Researcher: The starting design is a minibinder of 87 residues with this sequence: SKYNEFAEKLKDLVKKGKMDEIIKLMKKIKDELGLDSKSVAIMVEGIMMSQYYDDADDLSEEELENRKNFYKSFFKSEGYKEFLKEQ

Its target is a PilZ domain-containing protein from Gammaproteobacteria, possibly just one domain of it: MEEKRQHARKAVPAGVRVRDLNTGQELGTLLNLSPSGMMIFCEQPLPANAVYQCELELGAAARSSEPLRLGVESLWCQASEQPGAWWAGLRIIDIEPGHSASLERYLDEL

Co-folded model of the target and the binder:
């Protein structure tokens, strides 16, 4: 029974894009990230329980030169107070082999 | 970081139900981060949504209802509307 209320998710500086690797389309921009999940701001709603292979464009602030590639599953999607926008929560279900250390490093730098 | 400090303060104010203090915090965020009002509003909404889902398993049915009612009241409040009209 562990409580993570202080630091459940780490807020991410604006501008981190999340790209769907299968379509090349942007899913949204990252709001926060943890080892098990993330939340994104989208311009189109995401269906629940959809699975995506995605790439996080961490930019020059990341120590790794490679983008972070994750398998994710959408859990929920809610309309934003901003017209034409949505929030979506996703569970991380897979991490590309060799990328786990990169995720941990990025989270430590937040 | 300054962003994470603002996020933690916002989450505390939501738990305490302090709408006027949230508006005051939004003005401080706008000033200190050099953002326009819309960008601050998006950031604040995102933090509230993240908090809601992070807290959901630990909140009673009554607490969840109170939290939802708080959000509805906040985004309809005159303070929030007035904040959005500023550049």
């Amino acid at each position: 029974m562990e409580e993570k209320r202080q630091h459940a998710r780490k807020a991410v500086p604006a501008g981190v894009r999340v790209r769907d690797l299968n379509t090349g389309q942007e899913l949204g921009t990252l709001l926060n990230l943890s080892p098990s999940g993330m939340m994104i701001f989208c311009e189109q709603p995401l269906p629940a329980n959809a699975v995506y292979q995605c790439e996080l464009e961490l930019g020059a602030a990341a120590r790794s030169s490679e983008p972070l590639r994750l398998g994710v599953e959408s859990l929920w999607c809610q309309a934003s107070e901003q017209p034409g926008a949505w929030w979506a929560g996703l569970r991380i279900i897979d991490i590309e082999p060799g990328h786990s250390a990169s995720l941990e490093r990025y989270l430590d730098e937040l | 970081s300054k962003y994470n400090e603002f996020a933690e303060k916002l989450k505390d104010l939501v738990k305490k139900g302090k709408m006027d203090e949230i508006i005051k915090l939004m003005k401080k965020i706008k000033d200190e981060l050099g953002l326009d009002s819309k960008s601050v509003a998006i950031m604040v909404e995102g933090i509230m949504m993240s908090q809601y889902y992070d807290d959901a398993d630990d909140l009673s049915e009554e607490e969840l209802e109170n939290r939802k009612n708080f959000y509805k009241s906040f985004f309809k409040s005159e303070g929030y509307k007035e904040f959005l009209k500023e550049q």

How does the binder sit?

Modeller: All structures and outcomes here are computed predictions, not assay measurements. The binder's third helix lies across the target's strands. Along it, I42 packs against target F41, Q82 and W87, and M49 against target M39, W76, Q78 and W87. Binder E45 hydrogen-bonds to target S80, W87 and the backbone of E81, despite that residue's like charge. We compare each variant with the reference, the best design so far.

Researcher: What do the replacements E45T, D54Y and F75I do?

Modeller: The modelled interaction gets much weaker. T45 still touches target W87 but loses glutamate's hydrogen bonds, probably lacking the reach. Y54 finds target R9, M39 and W76, and I75 keeps the contact with target E81. The pose shifts, however, and binder S50 loses its hydrogen bond to target N32.

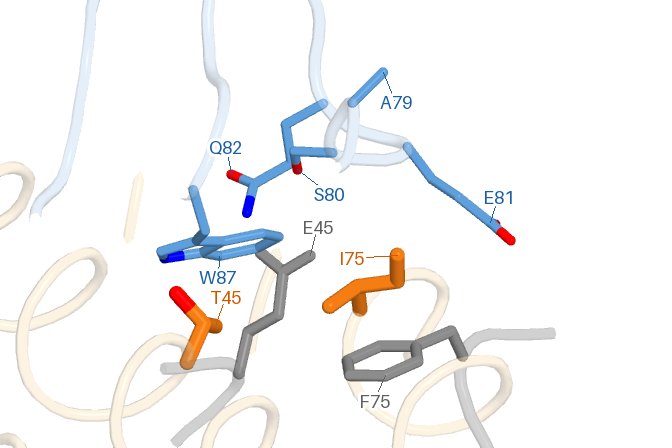
E45T and F75I near target S80, E81 and W87, with old side chains gray, new ones orange and target residues blue. The close-ups each come from a single predicted structure, whose polar contacts are dashed; the text counts only contacts that most of the models share.

Researcher: And E45I with Y53D?

Modeller: The pair is predicted to be very damaging, with no reliable pose. Isoleucine cannot supply E45's hydrogen bonds, and aspartate lacks the ring that binder Y53 lays against target W76 and Q78.

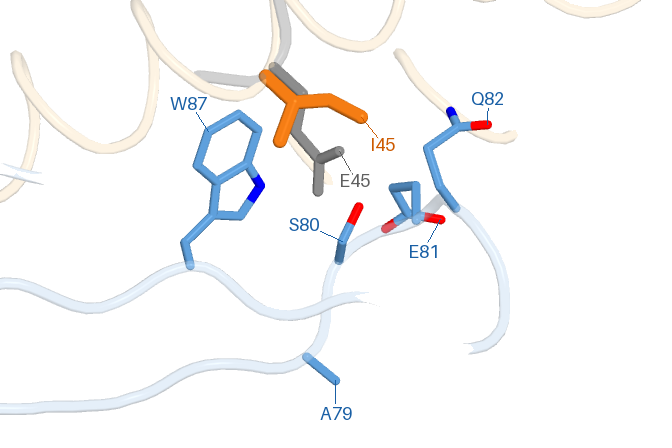
E45I near target S80 and W87, overlaid on the reference pose.

Researcher: What about Y53S and D58S?

Modeller: This variant is expected to be a weaker binder. Neither serine holds a steady contact. Gone are Y53's packing, its hydrogen bond to target Q78, and D58's salt bridge with target R5.

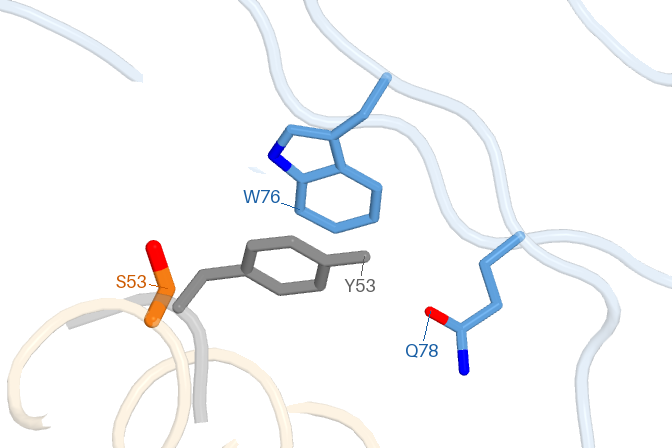
Y53S beside target W76 and Q78.

Researcher: How do I42L and G46P fare?

Modeller: The calculation strongly disfavors them and cannot place the binder confidently. Binder G46 skims target L31, M39 and W87, where proline could crowd the interface and kink the helix. Leucine may also fit differently against target F41.

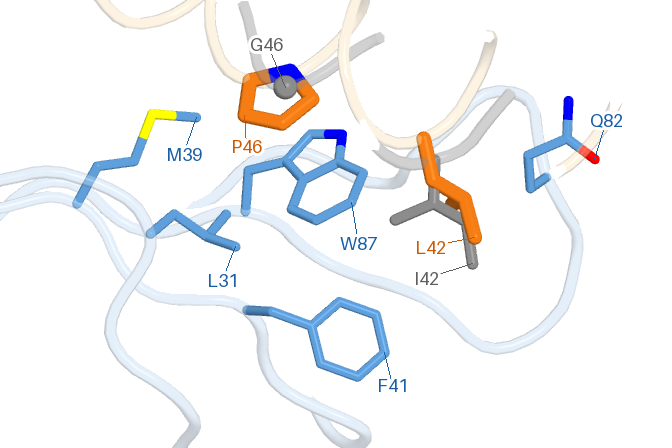
I42L and G46P among target L31, M39, F41 and W87.

Researcher: Suppose we take E45L and S50Y?

Modeller: Predicted binding gets much weaker, and the pose is uncertain. Leucine cannot make E45's hydrogen bonds, while tyrosine may be too bulky where serine bonds to target N32.

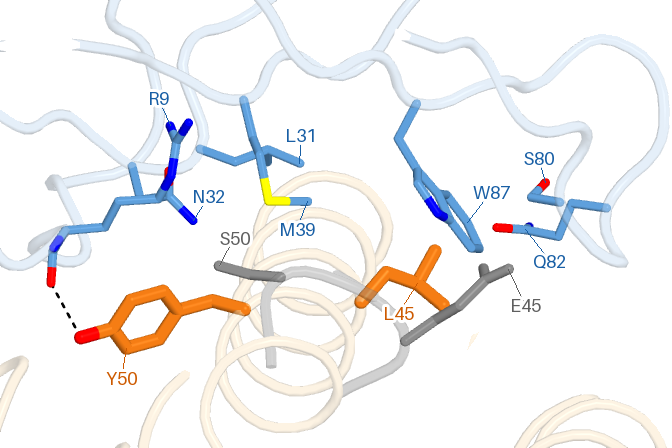
E45L and S50Y near target N32, S80 and W87.

Researcher: And E45I, S50V and Y80N together?

Modeller: They are predicted to be highly damaging, leaving no dependable placement. Binder positions 45 and 50 both lose their hydrogen-bonding groups, which probably matters more than Y80's glancing contact with target Q82.

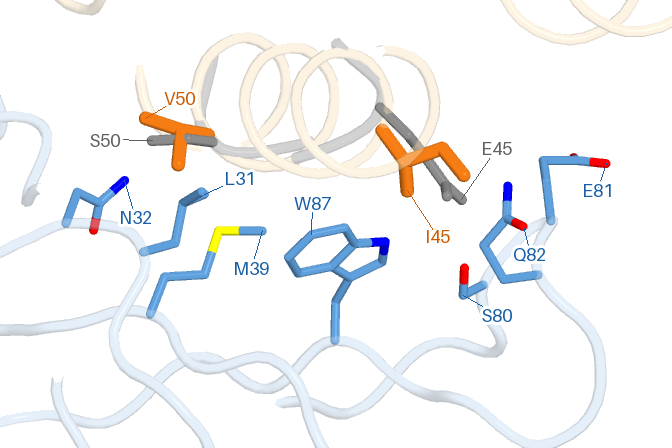
E45I and S50V near target N32, S80 and W87, superposed on the reference pose.

Researcher: What happens with K38Y and Y53H?

Modeller: They are predicted to be tolerated, with little change, and the reference stays. Y38 packs against target Q82, which lysine only brushes. H53 keeps target W76 but loses Q78, so gain and loss may cancel.

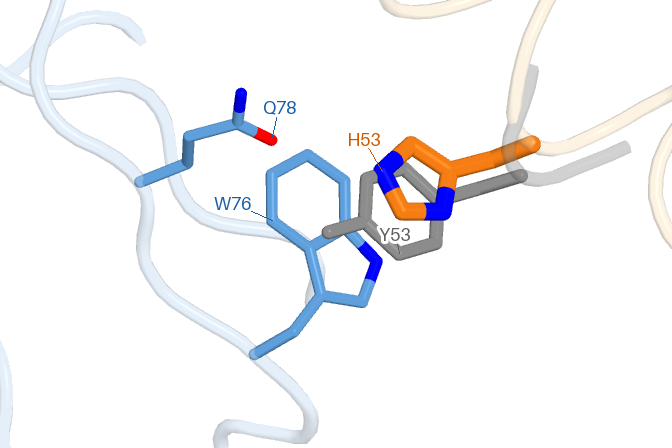
Y53H beside target W76 and Q78.

Researcher: What about V14A with M49V?

Modeller: The modelled interaction gets stronger, and this becomes the reference. V49 keeps target M39, W76 and W87 while releasing Q78, and binder N4 takes over from Y3 against target A11. Position 14 has no steady contact either way. A compact hydrophobic side chain may suit position 49, but the contacts do not clearly explain the gain.

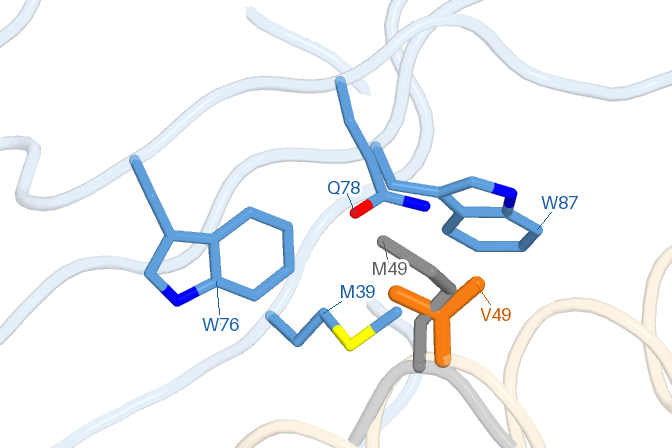
M49V among target M39, W76, Q78 and W87.

Researcher: On that background, how about S1M and E45I?

Modeller: We expect a far weaker binder, with no trustworthy pose. Binder S1 only grazes target L110, so the loss of E45's hydrogen bonds is the likelier cause.

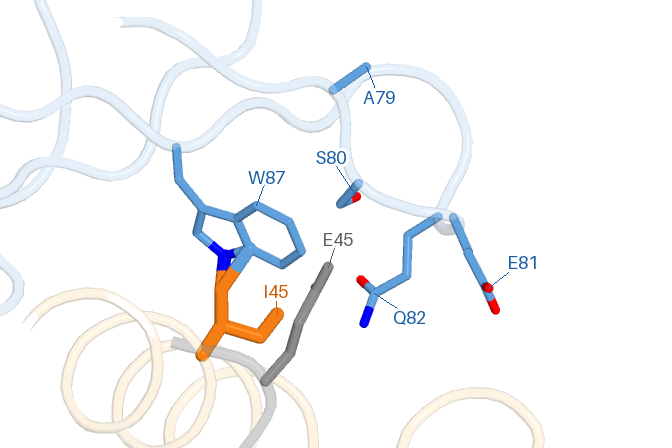
E45I near target S80, E81 and W87.

Researcher: And A7V, M43L and Y53I?

Modeller: The calculation favors them, so all three carry into the new reference. V7 packs against target A11, which alanine scarcely reaches, and binder Y3 replaces N4 there. L43, like methionine, just brushes target L31. I53 gives up the hydrogen bond to target Q78 but packs against W76 and R5. Binder S50 and D54 also engage that arginine, while V49 leaves target W76. The added packing may explain the gain, though no replacement is isolated.

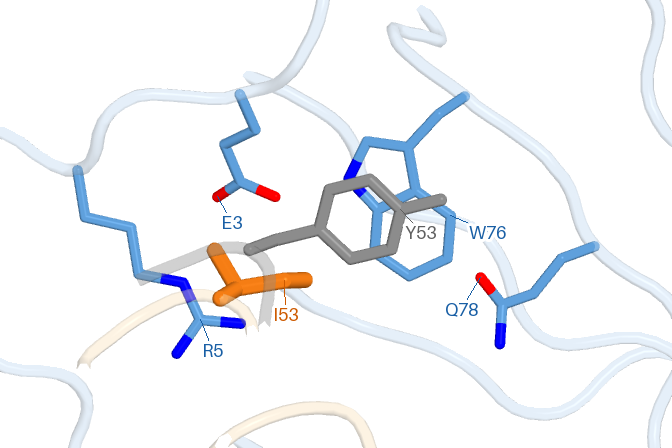
Y53I near target R5, W76 and Q78.

Researcher: What do L43V and E45K give?

Modeller: A much weaker modelled interaction, without a settled pose. Binder position 43 has little contact to lose. Lysine might seem suited to target E81, but it cannot accept hydrogen bonds as glutamate does.

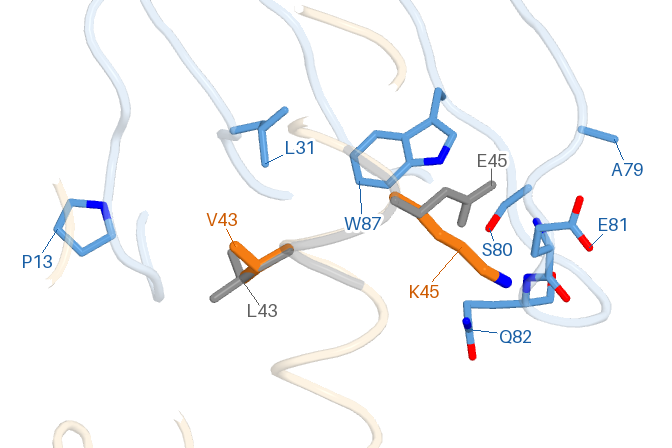
L43V and E45K near target L31, E81 and W87, laid onto the reference pose.

Researcher: How about S50P and Y80R?

Modeller: These are predicted to be severely damaging, and the binder's position is unresolved. Proline removes the hydroxyl that bonds to target R5 and N32, and may distort the helix. Binder Y80 also hydrogen-bonds to target Q82 in this reference, which arginine may not reproduce.

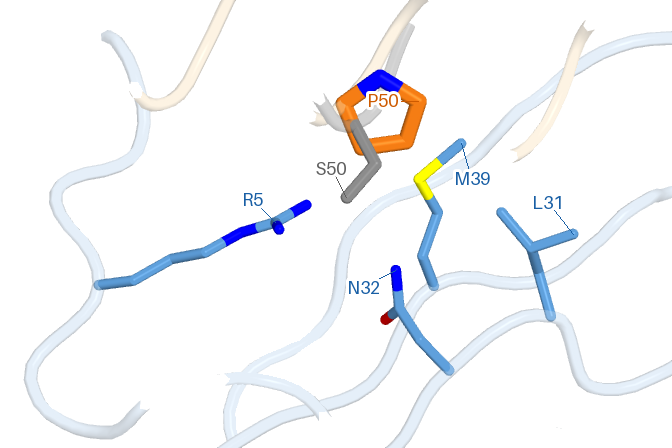
S50P near target R5 and N32, overlaid on the reference pose.

Researcher: And I42M with S50G?

Modeller: The modelled interaction gets far weaker, though a pose remains. M42 keeps target F41 and W87 but loses Q82, and G50 forfeits serine's hydrogen bonds. Binder D54 stops packing against target R5, and Y80 loses its bond to target Q82. Regained contacts, from binder N4 to target A11 and V49 to target W76, apparently do not compensate.

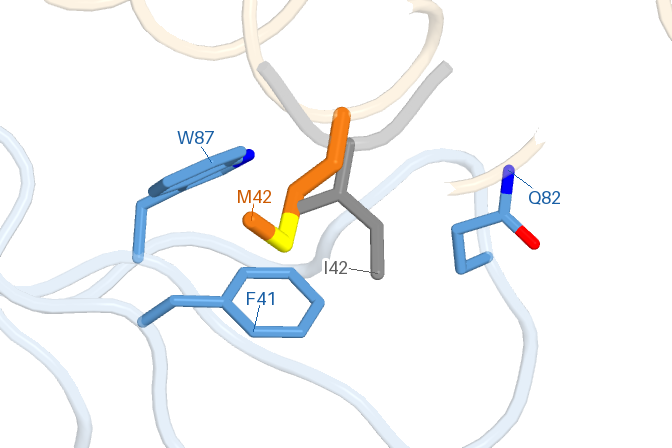
I42M beside target F41, Q82 and W87.

Researcher: What about A41K, G46N and E63K?

Modeller: They are heavily disfavored by the calculation, which finds no convincing pose. Binder A41 just reaches target Q82, and E63 has no steady contact. Asparagine may not fit the narrow space between binder G46 and target L31, M39 and W87.

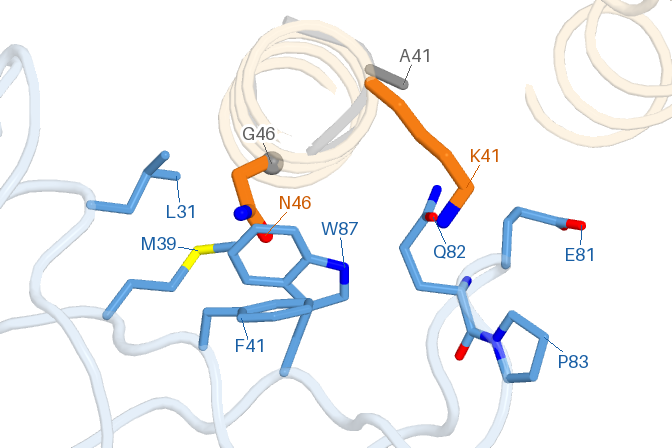
A41K and G46N near target M39, Q82 and W87, superposed on the reference pose.

Researcher: Suppose we combine I42E, L43I and S50G?

Modeller: That is expected to be a much weaker binder, with its placement in doubt. L43I is chemically mild, but glutamate brings a charge to the aromatic patch of target F41 and W87, and glycine removes S50's hydroxyl.

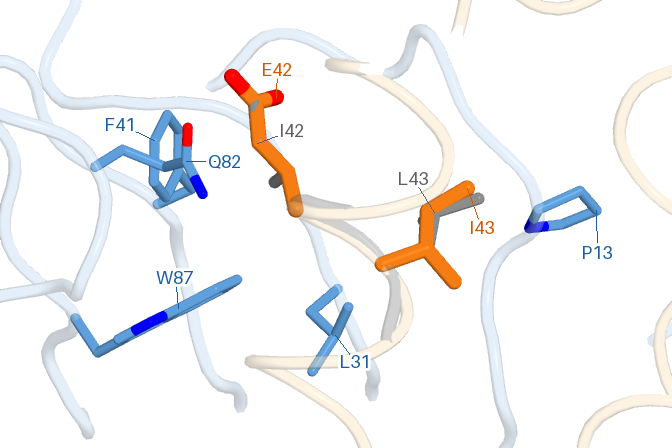
I42E and L43I near target L31, F41 and W87, laid onto the reference pose.

Researcher: How do N4E and E45N do?

Modeller: Predicted binding weakens sharply, and no clear pose emerges. Binder N4 only skims target A11 and L110. Asparagine at 45 is polar, but perhaps too short to bridge target S80, E81 and W87.

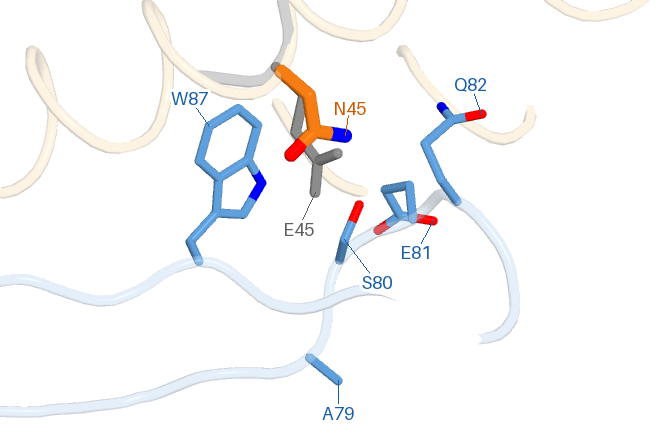
E45N near target S80, E81 and W87, overlaid on the reference pose.

Researcher: And N4F, L43H and E45Q?

Modeller: The set is predicted to be very damaging, with no reliable pose. Glutamine matches glutamate's length, so the carboxylate itself may matter. However, the new rings could also disturb the fit near target A11 and L31.

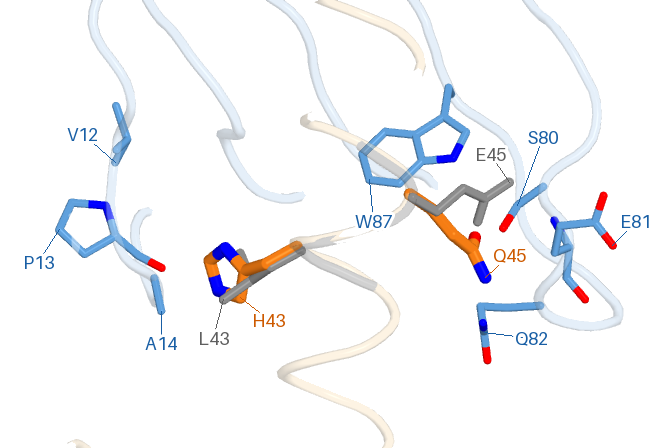
L43H and E45Q near target P13, S80 and W87, superposed on the reference pose.

Researcher: What about E45K with Y80E?

Modeller: The calculation strongly disfavors the pair and leaves the pose uncertain. Lysine again removes the carboxylate that bonds to target S80 and W87, and glutamate may not preserve binder Y80's bond to target Q82.

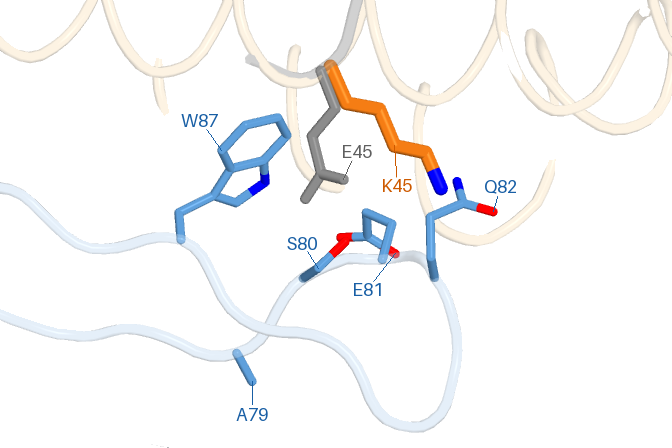
E45K near target S80, E81 and W87, laid onto the reference pose.

Researcher: And Y3F, I42K and G46I?

Modeller: We expect a far weaker binder, lacking a dependable pose. Phenylalanine could plausibly keep Y3's packing against target A11, V12 and P13. Likelier problems are lysine's charge beside target F41 and isoleucine's bulk beside target M39 and W87.

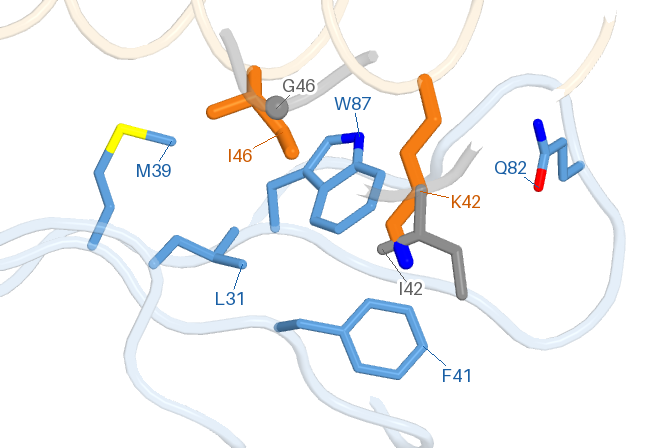
I42K and G46I among target L31, M39, F41 and W87.

Researcher: Which design is best overall?

Modeller: The one carrying A7V, V14A, M43L, M49V and Y53I. It has a confidently modelled interface and is expected to be a much stronger binder than the start. Its sequence is: SKYNEFVEKLKDLAKKGKMDEIIKLMKKIKDELGLDSKSVAILVEGIMVSQYIDDADDLSEEELENRKNFYKSFFKSEGYKEFLKEQ

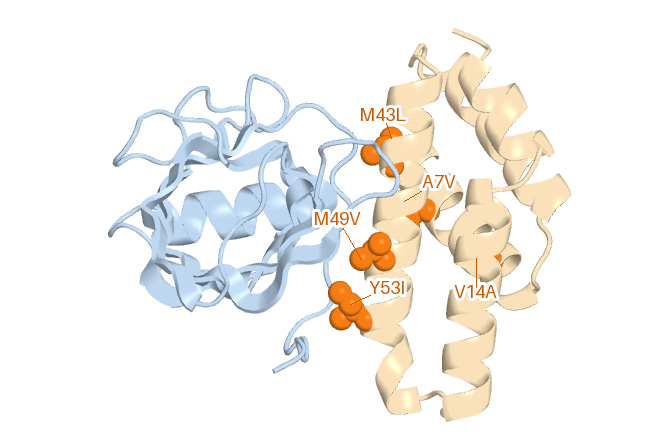
The final complex, with the target pale blue, the binder pale orange and changed side chains as orange spheres.

Researcher: So what does this target want from a binder?

Modeller: The predictions favor a third helix with isoleucine at 42 against target F41 and W87, glutamate at 45 bonding to target S80, E81 and W87, and glycine at 46, where room appears scarce. Serine at 50 supplies bonds to target R5 and N32. Compact hydrophobic side chains suit 49 and 53, against target M39 and W76 respectively.

Around this core, the favored design packs Y3 and V7 against target A11 and F75 against target E81, and bonds Y80 to target Q82. Binder D54 and D57 form salt bridges with target R5 and K4 respectively.

The calculation argues against replacing E45, putting charge at 42, enlarging 46, removing or displacing the hydroxyl at 50, or placing proline in this helix. Every variant combines replacements, so these preferences are inferences from recurring patterns.